# Design review of a minibinder for an Adhaeribacter HTH protein

The target was an HTH cro/C1-type domain-containing protein from Adhaeribacter.

Target sequence: MNKDFDRTQLLKTALNHSSITIDELANRLGLTPILLYHNLESEEEGDQTVKAVATGLGIPTSYFEGKYYYNERGQLVPSAPK

Starting binder sequence: MDELERILEEYGKAKTRRERVKVIVRFERLARKNKSRYSRSELRRVKRKLRRRFDDPIVRRFLRDAVDEMLRLID

Structure prediction before any mutation:
Amino acid sequence: MNKDFDRTQLLKTALNHSSITIDELANRLGLTPILLYHNLESEEEGDQTVKAVATGLGIPTSYFEGKYYYNERGQLVPSAPK
Amino acid sequence: MDELERILEEYGKAKTRRERVKVIVRFERLARKNKSRYSRSELRRVKRKLRRRFDDPIVRRFLRDAVDEMLRLID
């Protein structure tokens, strides 16, 4: 588990730029919002949960590694290396 | 509030994923039953108090996330 990035905060940011609520996303995954947040941070479930969330939002899995950010126009763009 | 605080503390003390999931289920049942009983200031106080007691970043982030979800639901 890479603890350098706060996956829950990244998810909340992505949700703010989407038409999908946390309730809708969690329900699609068979989870509640709290269990989804728990799974994102878990050693056992975290990477699988990231893949499922990224698919559900239509964004790259690497977004949860800090490789992208939302610009002033709300567009998801690559972050500069480092 | 004592019951909510105790349940969240159990998450921080749990040693296995299975124990933590059971705590989450109990937390969600309590939250649904009692959401009209909690004030924002009480929830924020519980969040600060419990996060000081645990150094594990996974626990600290969960305590933030669980309380923040309660705050979202009472709006």
């Amino acid at each position: 588990m890479n603890k350098d990035f706060d996956r829950t905060q990244l998810l909340k940011t992505a949700l703010n730029h989407s038409s999908i609520t946390i309730d809708e996303l969690a329900n699609r995954l068979g989870l509640t919002p709290i269990l989804l947040y728990h799974n994102l941070e878990s050693e056992e479930e975290g990477d699988q949960t990231v893949k499922a969330v990224a698919t559900g939002l239509g964004i790259p899995t690497s977004y949860f590694e800090g490789k992208y950010y939302y610009n002033e126009r709300g567009q998801l763009v690559p972050s500069a290396p480092k | 509030m004592d019951e909510l605080e105790r349940i969240l503390e159990e998450y921080g003390k749990a040693k296995t994923r299975r124990e933590r999931v059971k705590v989450i289920v109990r937390f969600e049942r309590l939250a649904r039953k009692n959401k009209s009983r909690y004030s924002r200031s009480e929830l924020r106080r519980v969040k600060r108090k419990l996060r000081r007691r645990f150094d594990d970043p996974i626990v600290r982030r969960f305590l933030r996330d669980a309380v923040d979800e309660m705050l979202r639901l009472i709006d």

All structures and binding outcomes described here were computed, and none were measured.

## Binder Arg17 and other charged contacts

In the first trial, Arg17Leu and Arg64Lys in the binder produced far looser predicted binding than the starting design, which stayed the current lead. Binder Arg17, on helix 2, had formed a salt bridge with target Glu45, while Arg64, on helix 4, had paired with target Asp6 and rested against Gln9. The variant could not be placed reliably on the target. Leucine removed a charge and lysine kept one on a different head group, but their effects could not be separated.

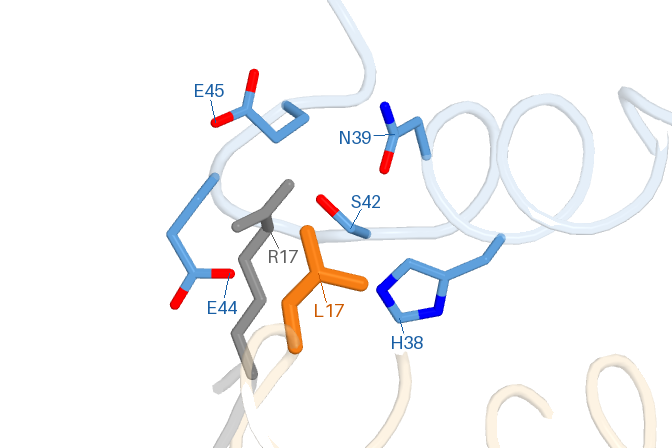
Arg17Leu, overlaid on the earlier design's pose, with the old side chain gray, the new one orange and target His38, Asn39, Ser42, Glu44 and Glu45 blue. Throughout, dashed lines are the polar contacts of just the one model drawn; some don't hold up in repeat predictions, and the text doesn't count them.

Arg17Asn with Glu28Lys left the design a much weaker binder in the prediction, with no dependable binding geometry. Asparagine gave up the charge facing target Glu45. Binder Glu28, also on helix 2, had hydrogen-bonded to target Thr32 and lain against Thr32 and Ile34. A lysine side chain cannot accept a hydrogen bond, so the damage may have come from either site.

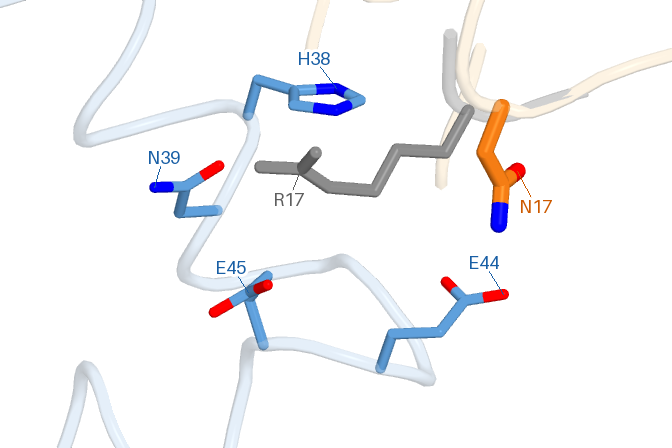
Arg17Asn, overlaid on the earlier pose, with target His38, Asn39, Glu44 and Glu45.

With Asp68Gln alone, the binder's modelled hold on the target loosened sharply. Binder Asp68, on helix 4, had only grazed target Lys12, and the variant's position was uncertain. So slight a contact did not explain the loss, although a negative charge near that lysine may have helped at a distance.

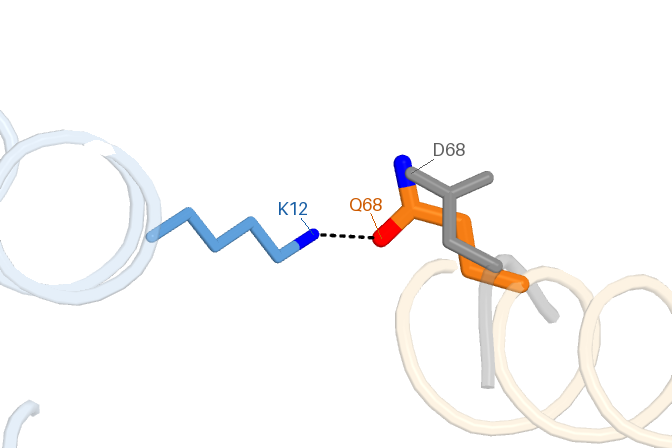
Asp68Gln in the binder, shown with target Lys12.

## The surface around target Ile34 and His38

Compared with the current lead, Ile24Tyr and Phe27Met on binder helix 2 gave far looser computed binding. Ile24 had sat against target His38, and Phe27 against target Ile34. No trustworthy complex emerged for the variant. Tyrosine may have been too bulky for the space beside His38, or flexible methionine may have been a poor substitute for a flat, rigid ring.

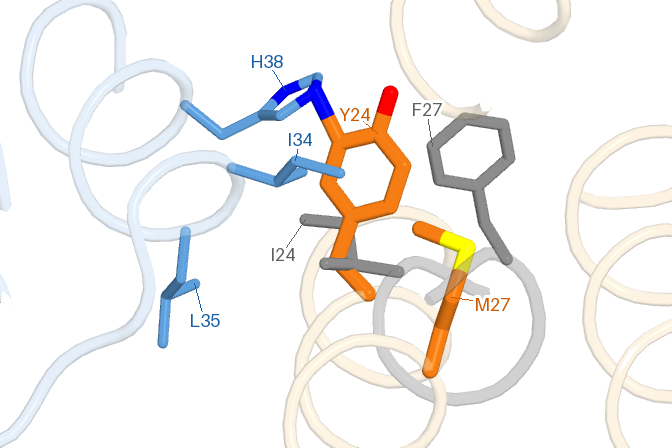
Ile24Tyr and Phe27Met, shown with target Ile34, Leu35 and His38.

Glu28Gln and Asp68Ser made for a much weaker predicted binder, whose contacts could not be assigned. Glutamine could in principle have preserved the hydrogen bond from binder position 28 to target Thr32, but both mutations removed a negative charge. Since replacing Asp68 alone had already been costly, the loss could not be pinned on Gln28.

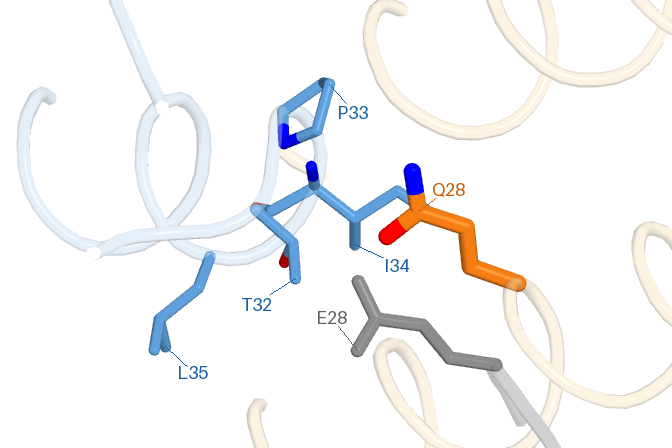
Glu28Gln, superimposed on the earlier pose, with target Thr32, Pro33, Ile34 and Leu35.

When Glu28Tyr and Arg61Met were present, the binder's predicted grip slackened greatly. Arg61, on binder helix 4, had lain against target Asp6 and Glu41 and formed a salt bridge with the latter. Methionine offered these acids no countercharge, and tyrosine put a large ring where the binder had hydrogen-bonded to target Thr32. Either could have been responsible, and there was no reliable structure to decide between them.

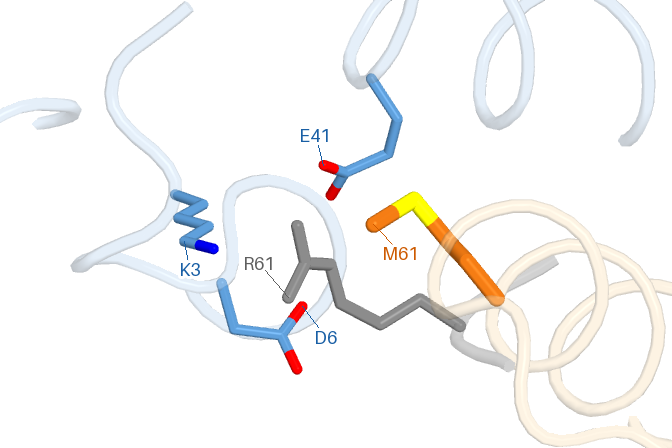
Arg61Met, overlaid on the earlier pose, with target Lys3, Asp6 and Glu41.

Phe62Ala in the binder, set against the current lead, produced far looser predicted binding. The phenylalanine had reached from helix 4 to both Ile34 and His38 of the target, and without it the binder found no convincing placement. As a single mutation, this pointed directly to the ring, probably because a methyl group could not fill the same space or bury as much nonpolar surface.

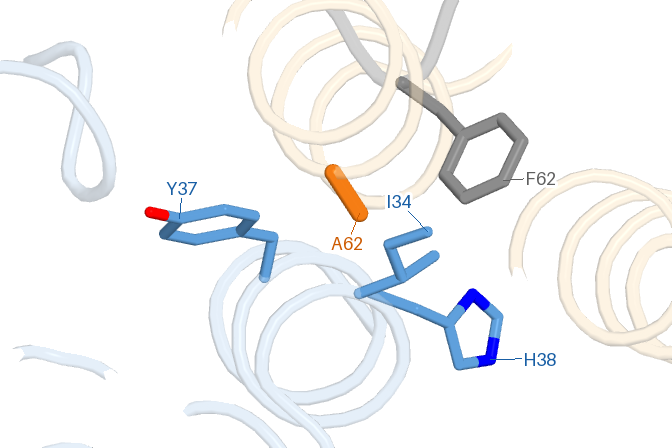
Phe62Ala, superimposed on the earlier pose, with target Ile34, Tyr37 and His38.

## The helix 4 arginines and helix 2 packing

Phe27Ile with Arg72Leu left a design expected to bind much more weakly. Binder Phe27 had covered part of target Ile34, and Arg72, near the end of helix 4, had formed a salt bridge with target Asp23. The new arrangement was unresolved. Isoleucine stayed nonpolar but changed the shape of the packing surface, while leucine could not pair with an acid, so both were plausible causes.

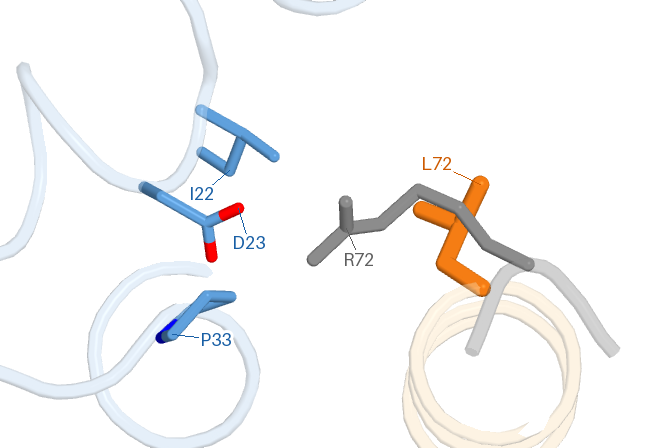
Arg72Leu, overlaid on the earlier pose, with target Ile22, Asp23 and Pro33.

With Arg61Tyr and Arg72Tyr in place, the binder's computed hold became far looser. The arginines had paired with target Glu41 and Asp23 respectively, from well-separated points on helix 4. Tyrosine can pack and hydrogen-bond but carries no positive charge. The result suggested that at least one of these sites needed that charge, though the variant's structure was too uncertain to confirm it.

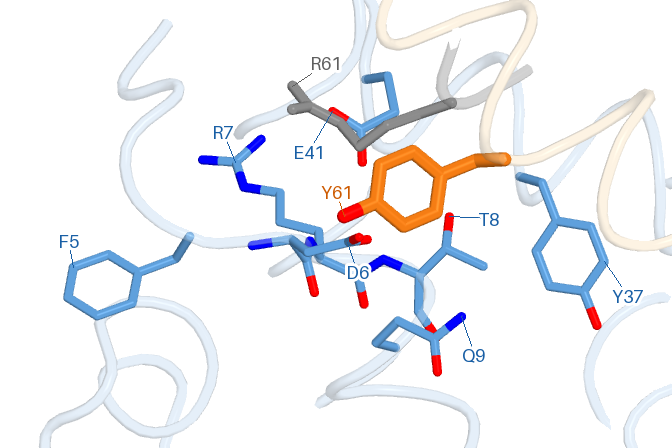
Arg61Tyr, overlaid on the earlier pose, with target residues including Asp6, Thr8, Tyr37 and Glu41.

Ile24Gln and Arg64Met gave much looser modelled binding than the current lead, which was still the starting design. Glutamine put a polar amide where binder Ile24 had met target His38, and methionine removed the charge that had paired with target Asp6. No credible complex was obtained, so poorer packing and a lost salt bridge both remained possible explanations.

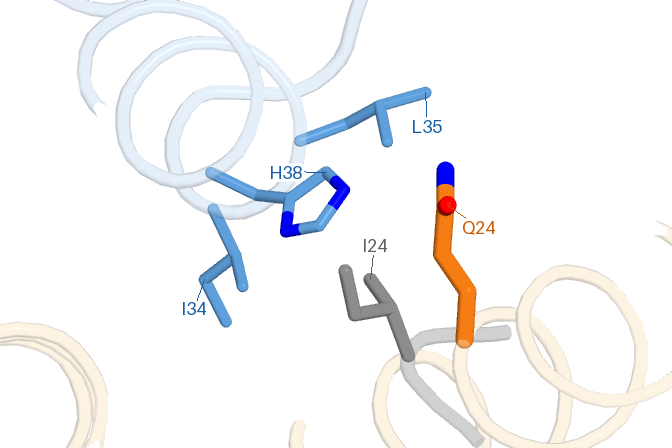
Ile24Gln, superimposed on the earlier pose, with target Ile34, Leu35 and His38.

## The edge near target Glu41

Val25Gln and Ile58Ala left the design a stronger predicted binder, and both were carried forward in the current lead. Binder position 25, on helix 2, had no consistent contact with the target before or after. Position 58, on helix 4, only brushed target Glu41 as either isoleucine or alanine. The contacts therefore did not explain the gain, and neither mutation could be credited alone.

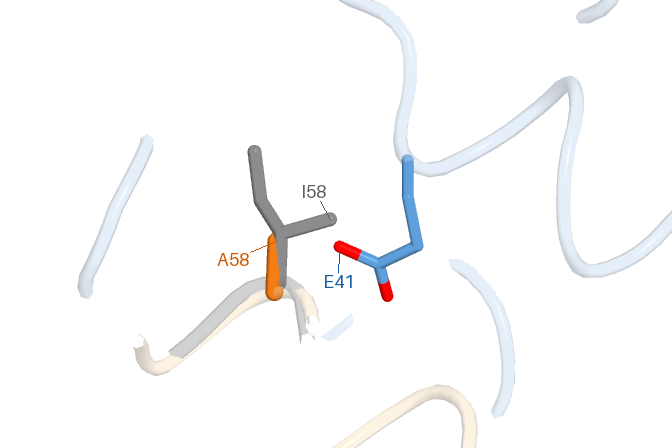
Ile58Ala in the binder, shown with target Glu41.

Once Ala58Gln and Asp65Gln were added to this lead, its predicted hold loosened greatly. Binder Asp65 had hydrogen-bonded to target Thr8 and nestled against Thr8 and Tyr37, despite lying near the like charge of Glu41. The variant had no well-defined binding mode. The longer Gln65 may have spoiled that close fit, or Gln58 may have been poorly tolerated where alanine had just reached target Glu41.

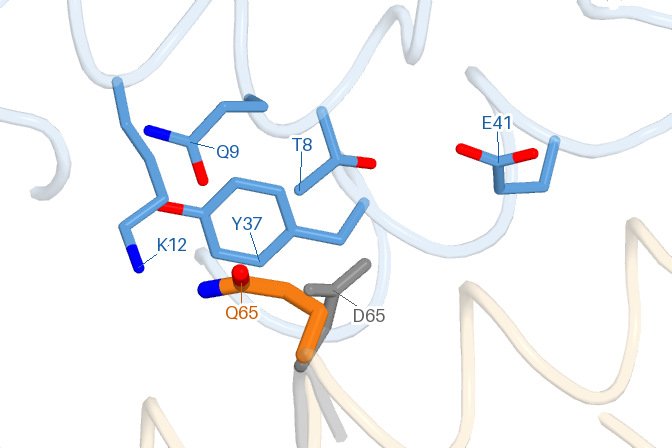
Asp65Gln, shown with target Thr8, Gln9, Lys12, Tyr37 and Glu41.

## Helix 4 opposite target Asp23 and Asp6

Relative to the current lead, Glu28Tyr and Glu69Met produced far looser computed binding. Binder Glu69 had leaned on target Pro33 and Ile34 while sitting close to the negative charge of Asp23. Methionine would have removed that repulsion, but Tyr28 also replaced a hydrogen-bond partner of target Thr32. The complex was uncertain, and Glu28Tyr had already featured in a large loss, so methionine's own effect stayed unknown.

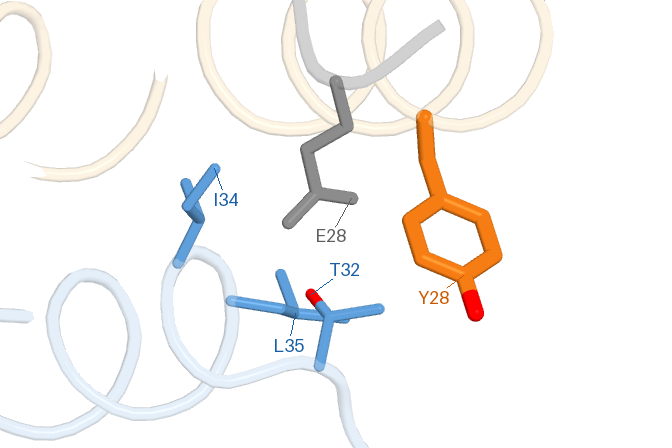
Glu28Tyr, shown with target Thr32, Ile34 and Leu35.

Glu69Ile with Arg72Asn yielded a much weaker binder in the model, one that could not be positioned with confidence. In the current lead, binder Arg72 had touched target Ile22 as well as pairing with Asp23. The mutations thus removed both the repulsive and the attractive charge near Asp23. Losing the salt bridge may have outweighed any relief, or branched isoleucine may have fitted poorly against target Pro33 and Ile34.

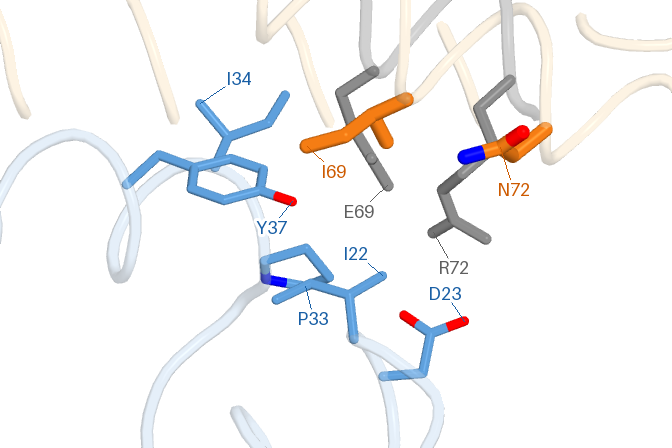
Glu69Ile and Arg72Asn, shown with target Ile22, Asp23, Pro33, Ile34 and Tyr37.

With Leu63Ala and Arg64Ile, the binder's expected grip weakened sharply, and its placement became unreliable. Isoleucine could not reproduce the salt bridge from binder Arg64 to target Asp6, and had less reach toward Gln9. Binder Leu63 had made no lasting contact with the target, although shortening it could have disturbed the binder's own fold. Lysine, methionine and isoleucine at position 64 had now all accompanied large losses, always alongside another mutation.

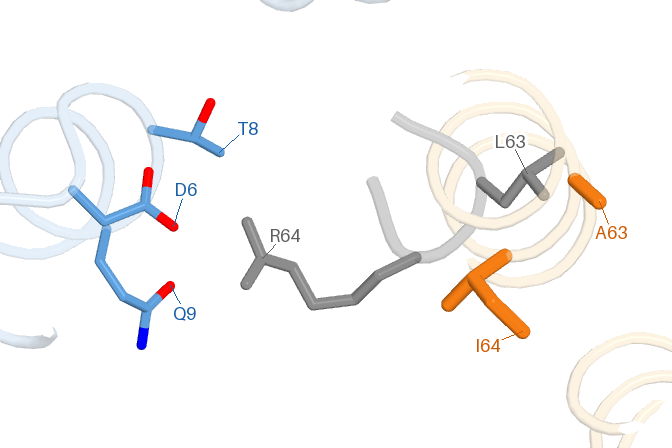
Arg64Ile and Leu63Ala, shown with target Asp6, Thr8 and Gln9.

## Between target His38 and the acidic loop

Arg17His in the binder produced tighter predicted binding than the current lead and was carried forward. Arginine had paired with target Glu45, whereas histidine hydrogen-bonded to target His38 and settled against Glu44. Elsewhere, binder Val21 gained contact with target Leu35, and binder Arg64 gained a hydrogen bond to target Thr8 while coming near the like charge of Lys12.

The salt bridge to Glu45 was therefore dispensable in this design. The compact polar ring may have suited the space beside His38 and let the binder seat more favorably. Leucine and asparagine had been tried here only with other mutations and on the starting design, so they offered no clean comparison.

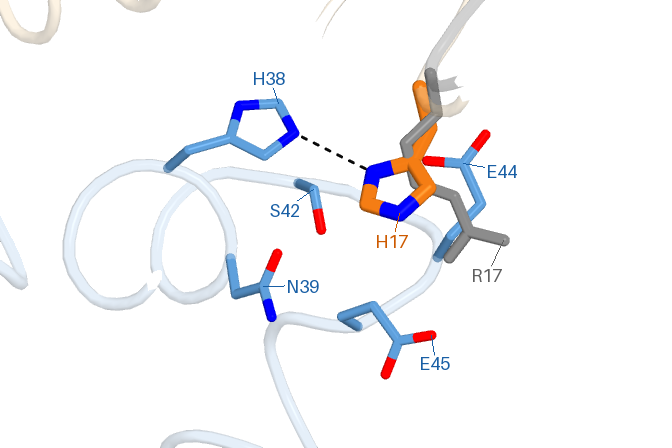
Arg17His, shown with target His38, Asn39, Ser42, Glu44 and Glu45.

## Binder residues bordering target Ile34

Asn34Ser and Ala66Tyr, both in the binder, left it a far weaker predicted partner than the current lead. Binder position 34 had no persistent target contact in either form, and position 66, on helix 4, only skimmed target Ile34 even as tyrosine. Binder Phe27 and Glu28 lost their packing against Ile34, as did Arg61 against target Asp6. New contacts from binder His17 to target Glu45 and from binder Asp68 to target Lys12 apparently did not compensate.

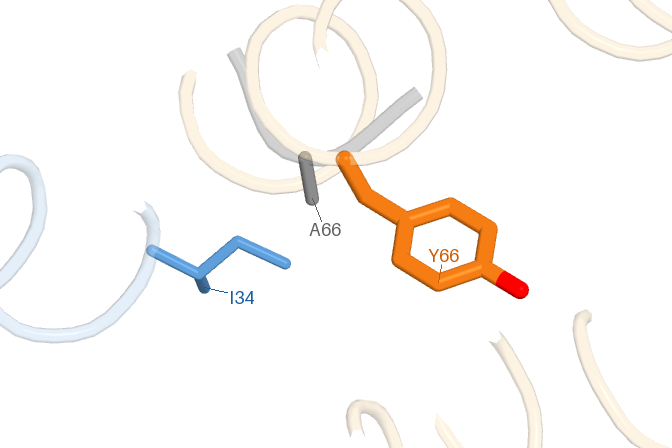
Ala66Tyr in the binder, shown with target Ile34.

When Phe27Thr and Glu69Leu were introduced, the modelled hold loosened greatly and no clear bound arrangement remained. Both original binder residues had rested on target Ile34, with Glu69 also meeting Pro33. Small, polar threonine probably covered less of that surface than phenylalanine. Leucine removed the charge near target Asp23, but any benefit or cost was hidden by the pairing.

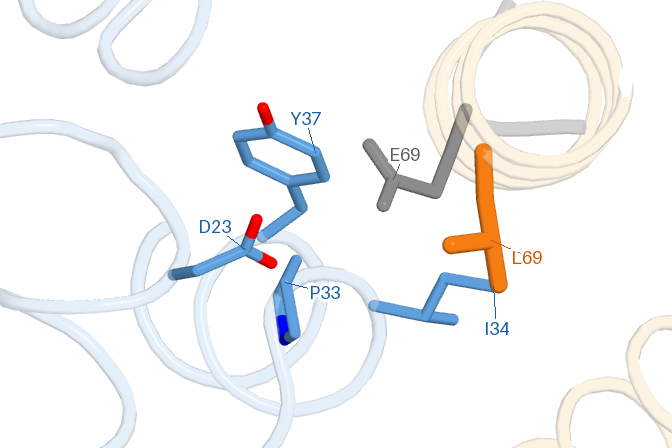
Glu69Leu, overlaid on the earlier pose, with target Asp23, Pro33, Ile34 and Tyr37.

Ala66Tyr alone, compared with the current lead, produced far looser predicted binding, so it did not need Asn34Ser to do harm. The tyrosine again made only glancing contact with target Ile34. Binder Phe27 came away from Ile34, Phe62 came away from target His38, and Arg64 lost its hydrogen bond to target Thr8. Binder His17 again reached target Glu45, and Asp68 formed a salt bridge with target Lys12. The bulky ring seemed to shift the interface without adding useful packing of its own.

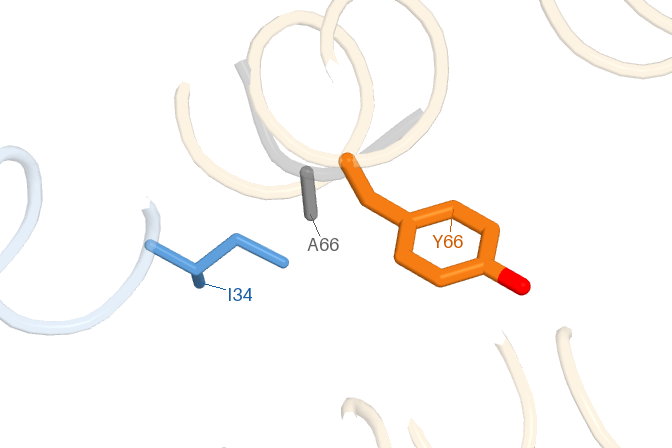
Ala66Tyr as a single mutation, shown with target Ile34.

## The whole interface

The best design carried Arg17His, Val25Gln and Ile58Ala. It was predicted to bind far better than the starting design, and its interface was modelled with confidence.

Final binder sequence: MDELERILEEYGKAKTHRERVKVIQRFERLARKNKSRYSRSELRRVKRKLRRRFDDPAVRRFLRDAVDEMLRLID

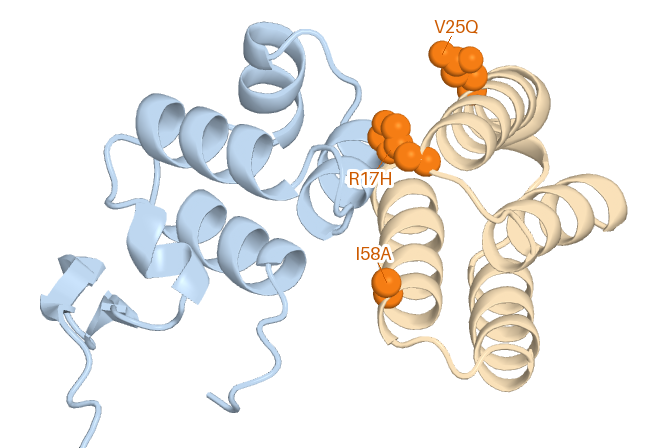
The final complex, with the target pale blue, the binder pale orange and the side chains that differ from the start as orange spheres.

The predictions favored a binder that closely covered target Ile34 and His38 with nonpolar and aromatic side chains. Binder Ile24 and Phe62 met both residues, Phe27 met Ile34, and Val21 met neighboring Leu35. The evidence was clearest for the ring of Phe62. Around this patch, binder Tyr11 and His17 hydrogen-bonded to target His38, Arg20 lay against it, and Glu28 hydrogen-bonded to target Thr32. Histidine at position 17 was the only gain traced to a single mutation, while positions 11, 20 and 21 were never varied.

Along helix 4, the predictions favored keeping the charged side chains. Binder Arg61 paired with target Asp4 and Glu41, Arg64 with target Asp6, and Arg72 with target Asp23. Binder Asp65 engaged target Thr8, Lys12 and Tyr37. These binder residues were changed only in double mutants, so their individual importance remained an inference. Asp68, despite its slight contact, was costly to replace with glutamine alone.

The predictions also favored keeping Gln25 and Ala58 together and leaving position 66 small. They argued against tyrosine at 66, against trimming Phe62 to alanine, and, less directly, against exchanging the interface's charged residues on helix 4 for neutral ones. Even binder Glu69, close to a like charge on the target, gave no predicted gain in any pairing that made it nonpolar.